Side-chain changes in a minibinder against BirA

The target was the bifunctional ligase/repressor BirA from the PVC group.

Target sequence: MPWGYPRRWLATTESTNDVARDWALAGAEAGALVVAAQQSRGRGRRARPWQSLPAAGVYASFILRPDWPAAQAPGLAILGAMAAHDALHAAGVPELRVKWPNDVQARGQKICGVLVEPRLGAGRIEFAVVGIGINVAQARGDFPAELQGRVTSCRLQGCQISVDEMLELLVESLRRVVQAPLADVRARWLAAGAREDEPEL

Starting binder sequence: SEEEEKRFWMLVKLIFLQQLGNEPEYGFTDEYIEFLERFAIDNPDGTFEEMVEYAKENYDDPDATDRLDRILFG

Computed backbone of the complex, before any changes:
Amino acid sequence: MPWGYPRRWLATTESTNDVARDWALAGAEAGALVVAAQQSRGRGRRARPWQSLPAAGVYASFILRPDWPAAQAPGLAILGAMAAHDALHAAGVPELRVKWPNDVQARGQKICGVLVEPRLGAGRIEFAVVGIGINVAQARGDFPAELQGRVTSCRLQGCQISVDEMLELLVESLRRVVQAPLADVRARWLAAGAREDEPEL
Amino acid sequence: SEEEEKRFWMLVKLIFLQQLGNEPEYGFTDEYIEFLERFAIDNPDGTFEEMVEYAKENYDDPDATDRLDRILFG
């Protein structure tokens, strides 16, 4: 099965990660993904809400089955963040930074969130769901007032890319990142500005 | 690059703890996760084995510490 397949396309869901987890428990193979046009309850780090507007962004969850010790599960967040970073870079979005642990920023504003939910058992990763949300087509007024100035989109950064095109860039970027040596991806992640001064706990 | 290595291992532990804290099925309280996060910040190059030992010595919740050990090491 080629990477990025099979795909489940949903008009709306509470969370693409939850659907992907149920699908992985039912035996879905690595590389499968769930894509939604809208999430009614997207999640971020520490259960913070993720802004989801219909047809304005990529809301995708990938199933991975790395043969890794449980202690290496954090590497999946690194892979997810760099895949999103690379997809946004390929789209021409300027001034990208990885804001550890889960965010990609463009010009200091959040454009992407990553949420990894591993299924751990007996010291190993049984599977992991890598959720990636990218703001693509939102205009300024599409964000709640309390988020304005803190979030952005590809459109607001001058990038006229469709959601479908961004999804394909993301799928290709994640495929390449997953196949690369982790040490190389780690080095790029640190160089992409993963924050050093204050972890947001 | 010694500094980069310490920072990497600190972040590895913090990302892992975030993942544990976000999943209710593991049964960790926010307080326990925050306690472990302090270890990661104070001991940037500390191993996961050292984190478990630190919890055994410094946090009175042997059930949570046993779960953490099983998750990490089997």
């Amino acid at each position: 099965m080629p990477w990025g397949y099979p795909r489940r396309w949903l008009a709306t869901t509470e969370s693409t990660n939850d659907v992907a987890r149920d699908w992985a428990l039912a035996g879905a193979e690595a590389g499968a993904l769930v894509v939604a046009a809208q999430q009614s309850r997207g999640r971020g780090r520490r259960a913070r809400p993720w802004q989801s507007l219909p047809a304005a962004g990529v809301y995708a969850s990938f199933i991975l089955r790395p043969d890794w010790p449980a202690a290496q599960a954090p590497g999946l967040a690194i892979l997810g963040a760099m895949a999103a970073h690379d997809a946004l870079h390929a789209a021409g979005v300027p001034e990208l930074r990885v804001k550890w642990p889960n965010d990609v920023q463009a010009r200091g504003q959040k454009i992407c969130g990553v949420l990894v939910e591993p299924r751990l058992g007996a010291g190993r990763i049984e599977f992991a769901v890598v959720g990636i949300g990218i703001n693509v087509a939102q205009a300024r007024g599409d964000f709640p007032a309390e988020l304005q100035g803190r979030v952005t989109s590809c459109r607001l950064q001058g990038c006229q890319i469709s959601v479908d095109e961004m999804l394909e860039l993301l799928v290709e970027s994640l495929r390449r990142v997953v196949q690369a040596p982790l040490a190389d991806v780690r080095a790029r992640w640190l160089a992409a500005g993963a924050r050093e001064d204050e972890p947001e706990l | 690059s010694e500094e980069e290595e310490k920072r990497f291992w600190m972040l590895v532990k913090l990302i892992f703890l975030q993942q544990l804290g976000n999943e209710p099925e593991y049964g960790f309280t926010d307080e326990y996760i925050e306690f472990l996060e302090r270890f990661a910040i104070d001991n940037p190059d500390g191993t996961f084995e050292e984190m478990v030992e630190y919890a055994k010595e410094n946090y009175d919740d042997p059930d949570a510490t046993d779960r953490l050990d099983r998750i990490l090491f089997g």

All structures and binding effects here were computed, not measured, and could be mistaken.

1. Following Phe73→Leu in the binder's fourth helix, the target was predicted to be bound far less well than by the running best, here the starting design. Phe73 had only grazed target Gly123, and the leucine variant could not be placed reliably on the target. So slight a contact did not explain so large a loss. Phe73 stayed.

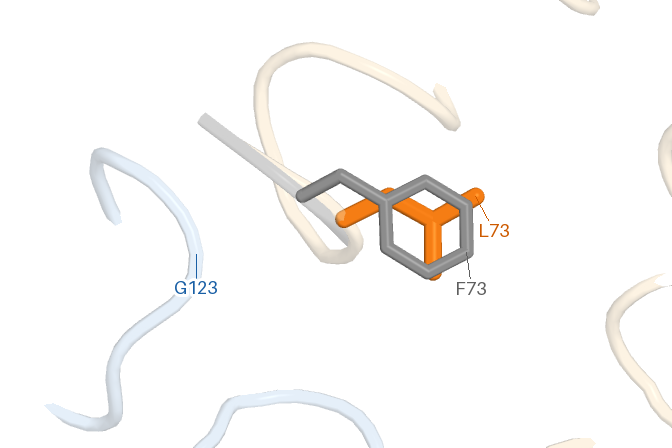
Phe73→Leu overlaid on the earlier design's pose near target Gly123, with the old side chain gray, the new one orange and the target blue. Each close-up shows one of several predicted models, with close polar atoms joined by dashes; only those that persist from model to model count as bonds in the text.

2. Carrying Asn22→Gly in helix 1, the binder formed a weaker predicted interaction than the running best. Asn22 had hydrogen-bonded to the backbone of target Arg46, whereas glycine made no lasting contact. Binder Arg7, Leu11 and Leu14 also lost interactions with target Arg195, Trp189 and Pro199, respectively, suggesting that flexible glycine loosened the helix. The change was dropped.

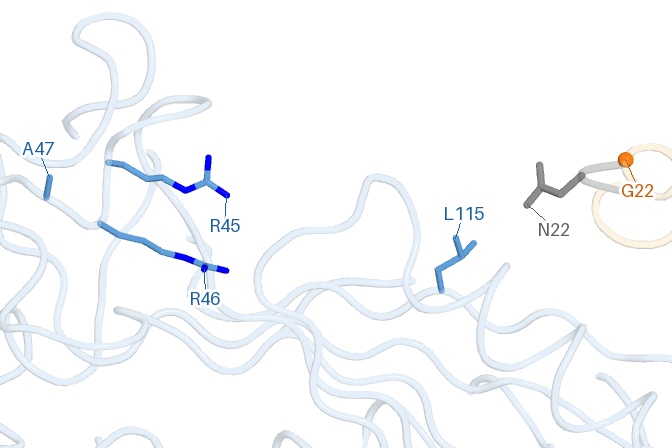
Asn22→Gly, with target Arg45, Arg46, Ala47 and Leu115.

3. As for Gly74→Ala at the binder's C-terminus, the variant was predicted to bind far more loosely. Glycine had brushed target Ala122 and Gly123, and with alanine no dependable binding arrangement emerged. Those marginal contacts offered no clear cause, and Gly74 was kept.

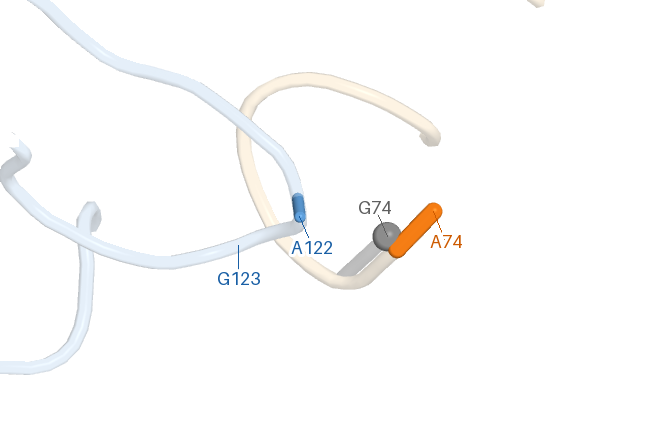
Gly74→Ala, with target Ala122 and Gly123.

4. The model said Arg7→Glu in helix 1 strengthened the interface. Arginine had hydrogen-bonded to the backbone of target Ala194 and Arg195 and rested against Arg195 and Glu196; glutamate only skimmed Arg195. Elsewhere, binder Gln19 gained packing and a backbone hydrogen bond with target Ala73, while binder Leu11 lost touch with target Trp189. Replacing a positive charge with a negative one near Arg195 may have outweighed the lost contacts. This became the running best.

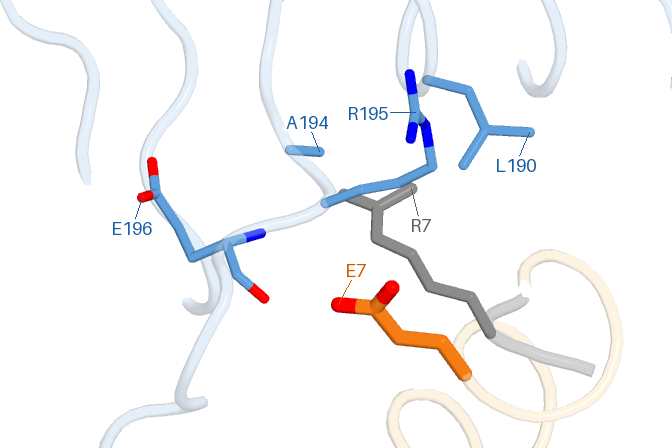
Arg7→Glu, with target Leu190, Ala194, Arg195 and Glu196.

5. The predicted effect of Glu23→Gln, in the loop after helix 1, was an improvement on the running best. Glutamate had formed a salt bridge with target Arg21 but sat close to the like charge of target Glu117. Neutral glutamine lay against Glu117 and hydrogen-bonded to the backbone of target Pro118, probably trading repulsion for a well-placed amide. Binder Leu11 and Ile15 gained contact with target Trp189, though binder Glu25 lost its salt bridge to target Arg119. The change was carried forward alongside Glu7.

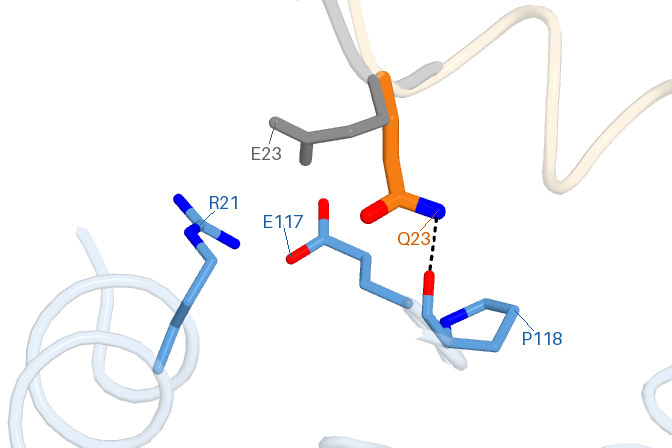
Glu23→Gln, with target Arg21, Glu117 and Pro118.

6. Following Gln18→Leu in helix 1, the target was expected to be bound about as well as by the running best. Glutamine had touched target Pro101, and leucine reached target Arg45 and Arg46 too. Extra nonpolar contact beside these charged residues apparently added little, so Gln18 remained.

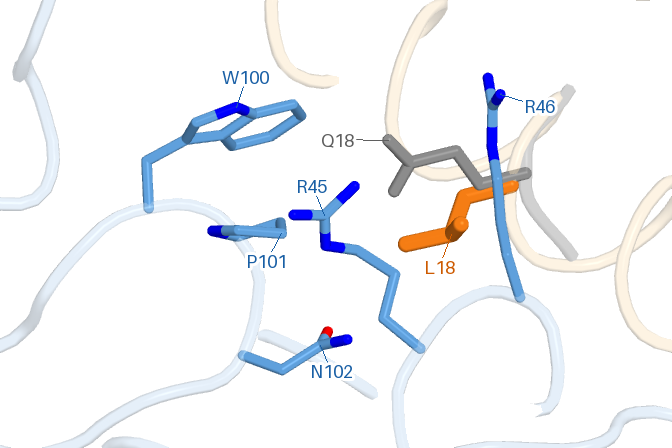
Gln18→Leu, with target Arg45, Arg46, Trp100, Pro101 and Asn102.

7. With Tyr26→Trp in the loop after helix 1, the binder's modelled interaction was weaker than that of the running best. Both rings leaned on target Leu120, but only tyrosine hydrogen-bonded to the backbone of target Pro118 and Leu120. Lost bonds need not have been the cause, since the bulkier indole may simply have fitted this spot poorly. Tyr26 stayed.

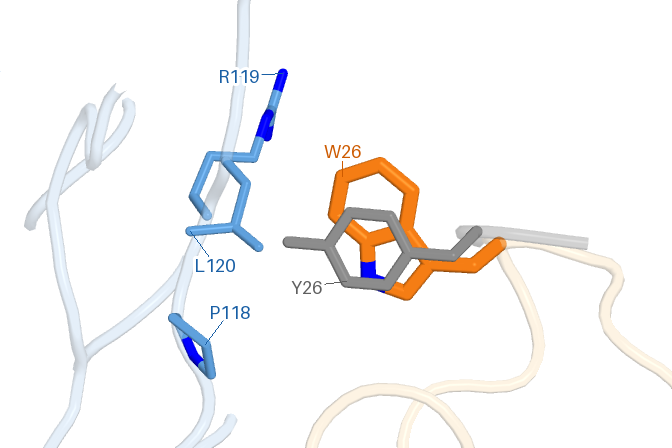
Tyr26→Trp, with target Pro118, Arg119 and Leu120.

8. Regarding Gln19→Met in helix 1, the prediction was tighter binding. Glutamine had contacted target Ala73 and Pro118 and hydrogen-bonded to the Ala73 backbone. Methionine gave up that bond but nestled among target Ala73, Pro74, Val116 and Pro118, a nonpolar patch that likely suited a flexible hydrophobic chain better than an amide. Binder Ile15 and Gln18 lost contact with target Trp189 and Pro101, respectively. Met19 joined Glu7 and Gln23 in the running best.

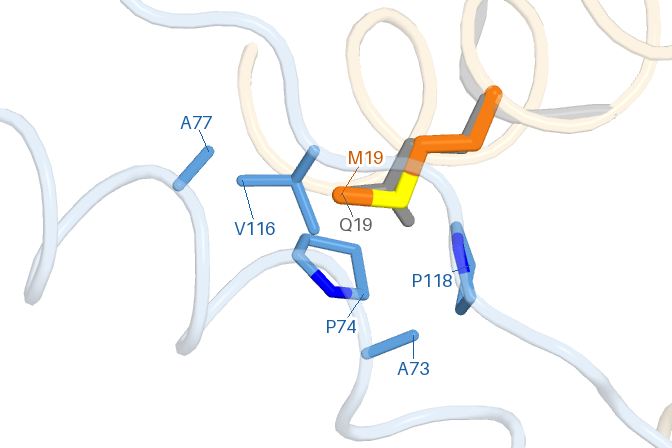
Gln19→Met, with target Ala73, Pro74, Ala77, Val116 and Pro118.

9. According to the model, Ile71→Val in helix 4 left the interface about as strong. Valine still met target Leu120, although the main-chain hydrogen bond to target Gly123 disappeared. The smaller branched side chain seemed sufficient, but with no gain, Ile71 was retained.

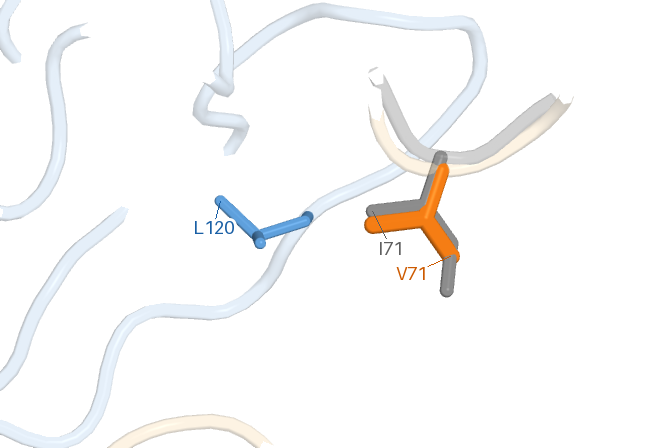
Ile71→Val, with target Leu120.

10. Judged against the running best, the computed effect of Asn22→Pro was a reduction in binding. By now Asn22 only lightly touched target Arg45, Arg46 and Leu115, and proline held no stable contact. Binder Glu7 and Ile15 gained packing with target Arg195 and Trp189, respectively, without making up the loss. Proline and glycine are both poor helix formers, which pointed to the shape of helix 1 as the likely issue. Asn22 stayed.

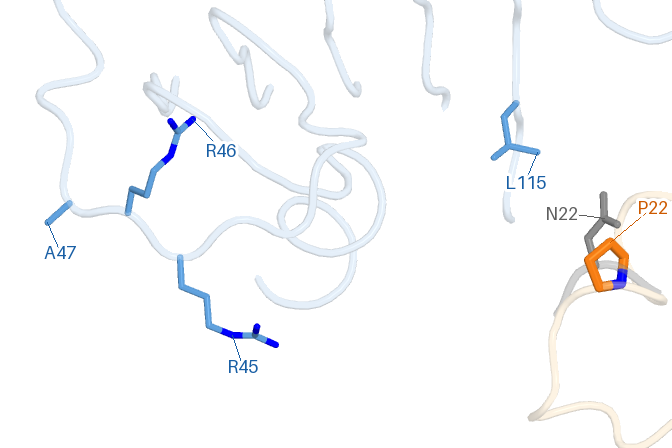
Asn22→Pro, with target Arg45, Arg46, Ala47 and Leu115.

11. After Gln23→Phe in the binder's loop, the target was predicted to be bound less well than by the running best. The ring lay against target Val116 and Glu117 but could not reproduce glutamine's hydrogen bond to the target Pro118 backbone. Added packing was apparently a poor substitute, and the change was discarded.

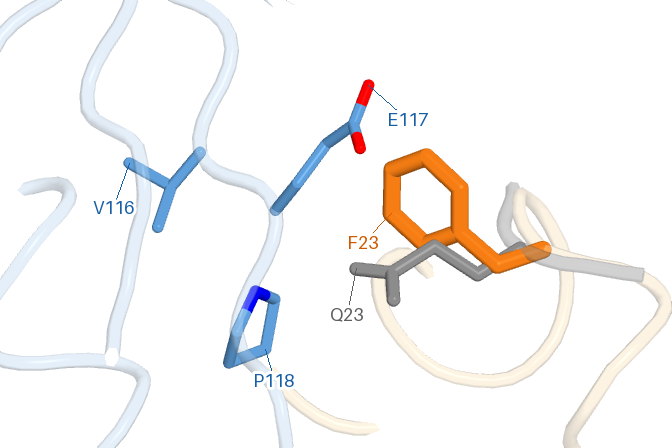
Gln23→Phe, with target Val116, Glu117 and Pro118.

12. Carrying Gln23→Tyr, the binder made a weaker predicted interaction than the running best. Tyrosine touched and hydrogen-bonded to target Arg21, and binder Glu25 regained its salt bridge with target Arg119, but glutamine's contacts with target Glu117 and Pro118 were gone. Of the residues tried here, only glutamine bonded to the Pro118 backbone, a plausible reason for its advantage. It was kept.

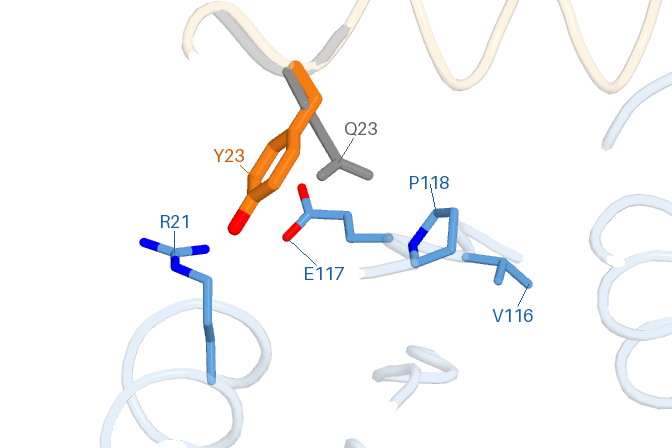
Gln23→Tyr, with target Arg21, Val116, Glu117 and Pro118.

13. As for Arg70→Leu in helix 4, the variant was expected to bind much like the running best. Both residues hydrogen-bonded to target Gly123 from backbone to backbone, which presumably made the side chain unimportant. Arg70 remained.

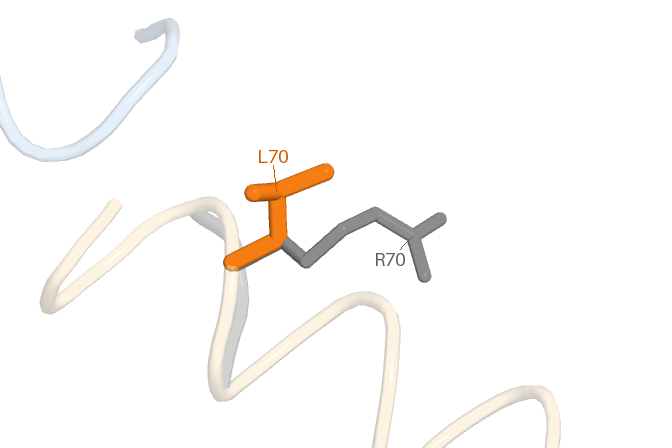
Arg70→Leu, with no target residue near enough to be drawn.

14. The model said Gly74→Ala, now made on the binder carrying Glu7, Met19 and Gln23, left the interface essentially intact. Alanine rested on target Ala122, where glycine had only brushed Ala122 and Gly123. The same change had been very costly in variant 3, so the improved interface may have become more tolerant, though the contacts did not establish why. Gly74 stayed.

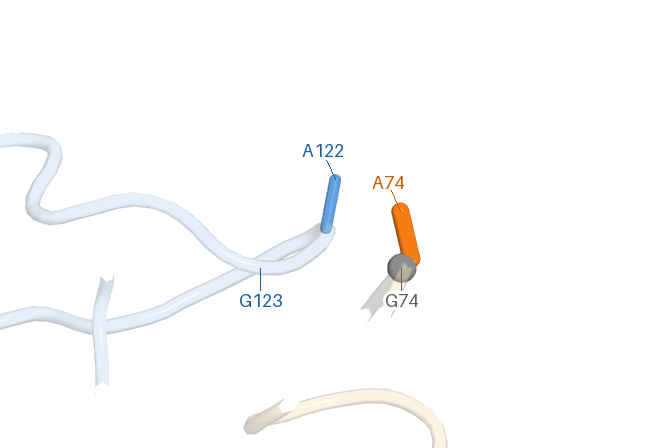
Gly74→Ala, shown beside target Ala122 and Gly123.

15. The predicted effect of Tyr26→Phe in the binder's loop was neutral. Phenylalanine kept the contact with target Leu120 but lost the hydrogen bonds to the Pro118 and Leu120 backbone, while binder Ile15 and Gln18 regained contact with target Trp189 and Pro101, respectively. Taken with the tryptophan variant, this suggested that ring size mattered more than the hydroxyl. The running best kept Tyr26.

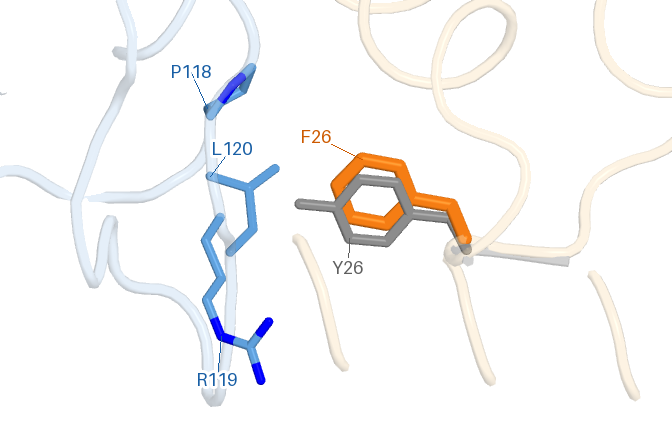
Tyr26→Phe, with target Pro118, Arg119 and Leu120.

16. Following Phe8→Tyr in helix 1, the target was predicted to be held about as well as by the running best. Either ring sat against target Ile78, Arg186, Trp189 and Leu190, and the added hydroxyl found no new partner. Phe8 stayed.

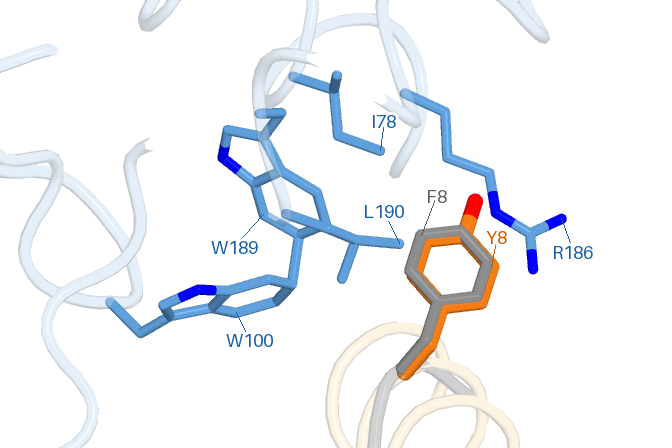
Phe8→Tyr, with target Ile78, Trp100, Arg186, Trp189 and Leu190.

17. With Met10→Lys in helix 1, the binder's computed interaction roughly matched that of the running best. Neither residue engaged the target consistently, which probably explained why the new charge mattered little. The change was not carried forward.

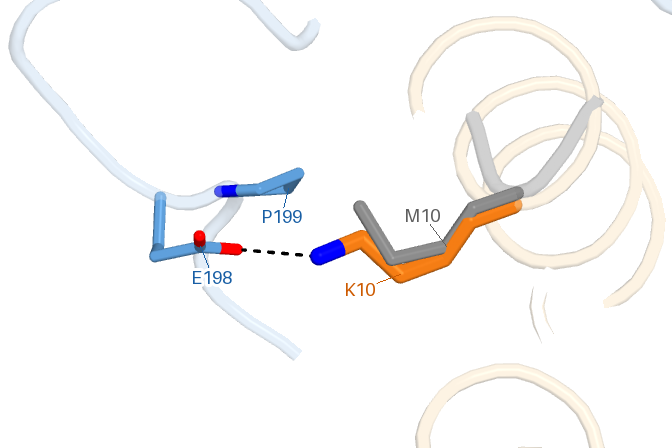
Met10→Lys, with target Glu198 and Pro199.

18. Regarding Phe8→Leu in helix 1, predicted binding was about as tight as for the running best. Leucine no longer reached target Ile78 but kept target Arg186, Trp189 and Leu190, and binder Ile15 regained contact with Trp189. An aromatic ring therefore seemed optional here. Phe8 was retained.

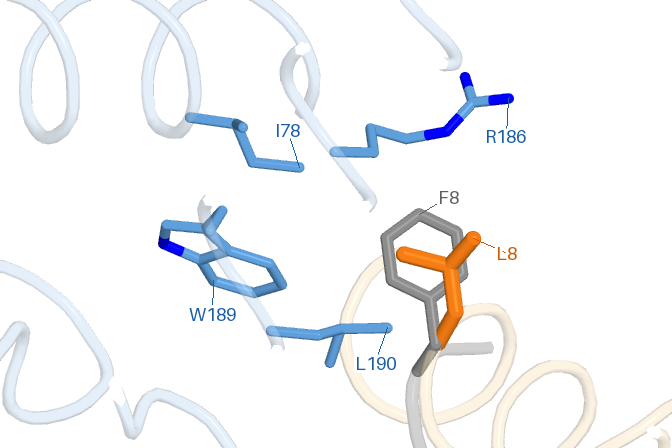
Phe8→Leu, with target Ile78, Arg186, Trp189 and Leu190.

The best design overall was variant 8, combining Arg7→Glu, Gln19→Met and Glu23→Gln. It was predicted to bind far better than the start, with a confidently modelled interface.

Final binder sequence: SEEEEKEFWMLVKLIFLQMLGNQPEYGFTDEYIEFLERFAIDNPDGTFEEMVEYAKENYDDPDATDRLDRILFG

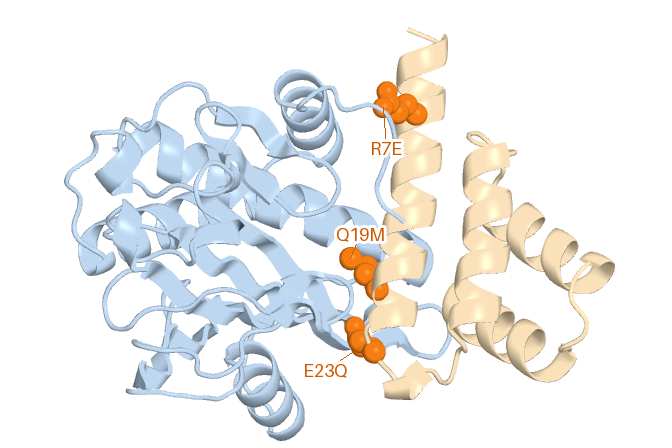
The whole final complex, with the target pale blue, the binder pale orange and the side chains changed from the start as orange spheres.

Against this target, the predictions favored a largely hydrophobic face on helix 1. Binder Phe8, Leu11, Val12, Leu14, Ile15 and Phe16 covered the target surface around Pro74, Ile78, Trp100 and Trp189, and tyrosine or leucine served about equally at position 8. Position 19 did better with methionine than glutamine against the nonpolar patch around target Val116 and Pro118. Binder Gln18 added a hydrogen bond to target Asn102, binder Phe48 and Leu72 met target Ala71, and binder positions 70 and 71 bonded through their backbones to target Gly123.

In the binder's loop, the predictions favored a neutral amide at position 23 that could reach the target Pro118 backbone, and a tyrosine-sized or phenylalanine-sized ring at 26 against target Leu120. They disfavored like charges close together, as with binder Arg7 near target Arg195 or binder Glu23 near target Glu117. They also went against glycine or proline at binder position 22, aromatic rings at 23, tryptophan at 26 and, in the starting design at least, leucine at 73.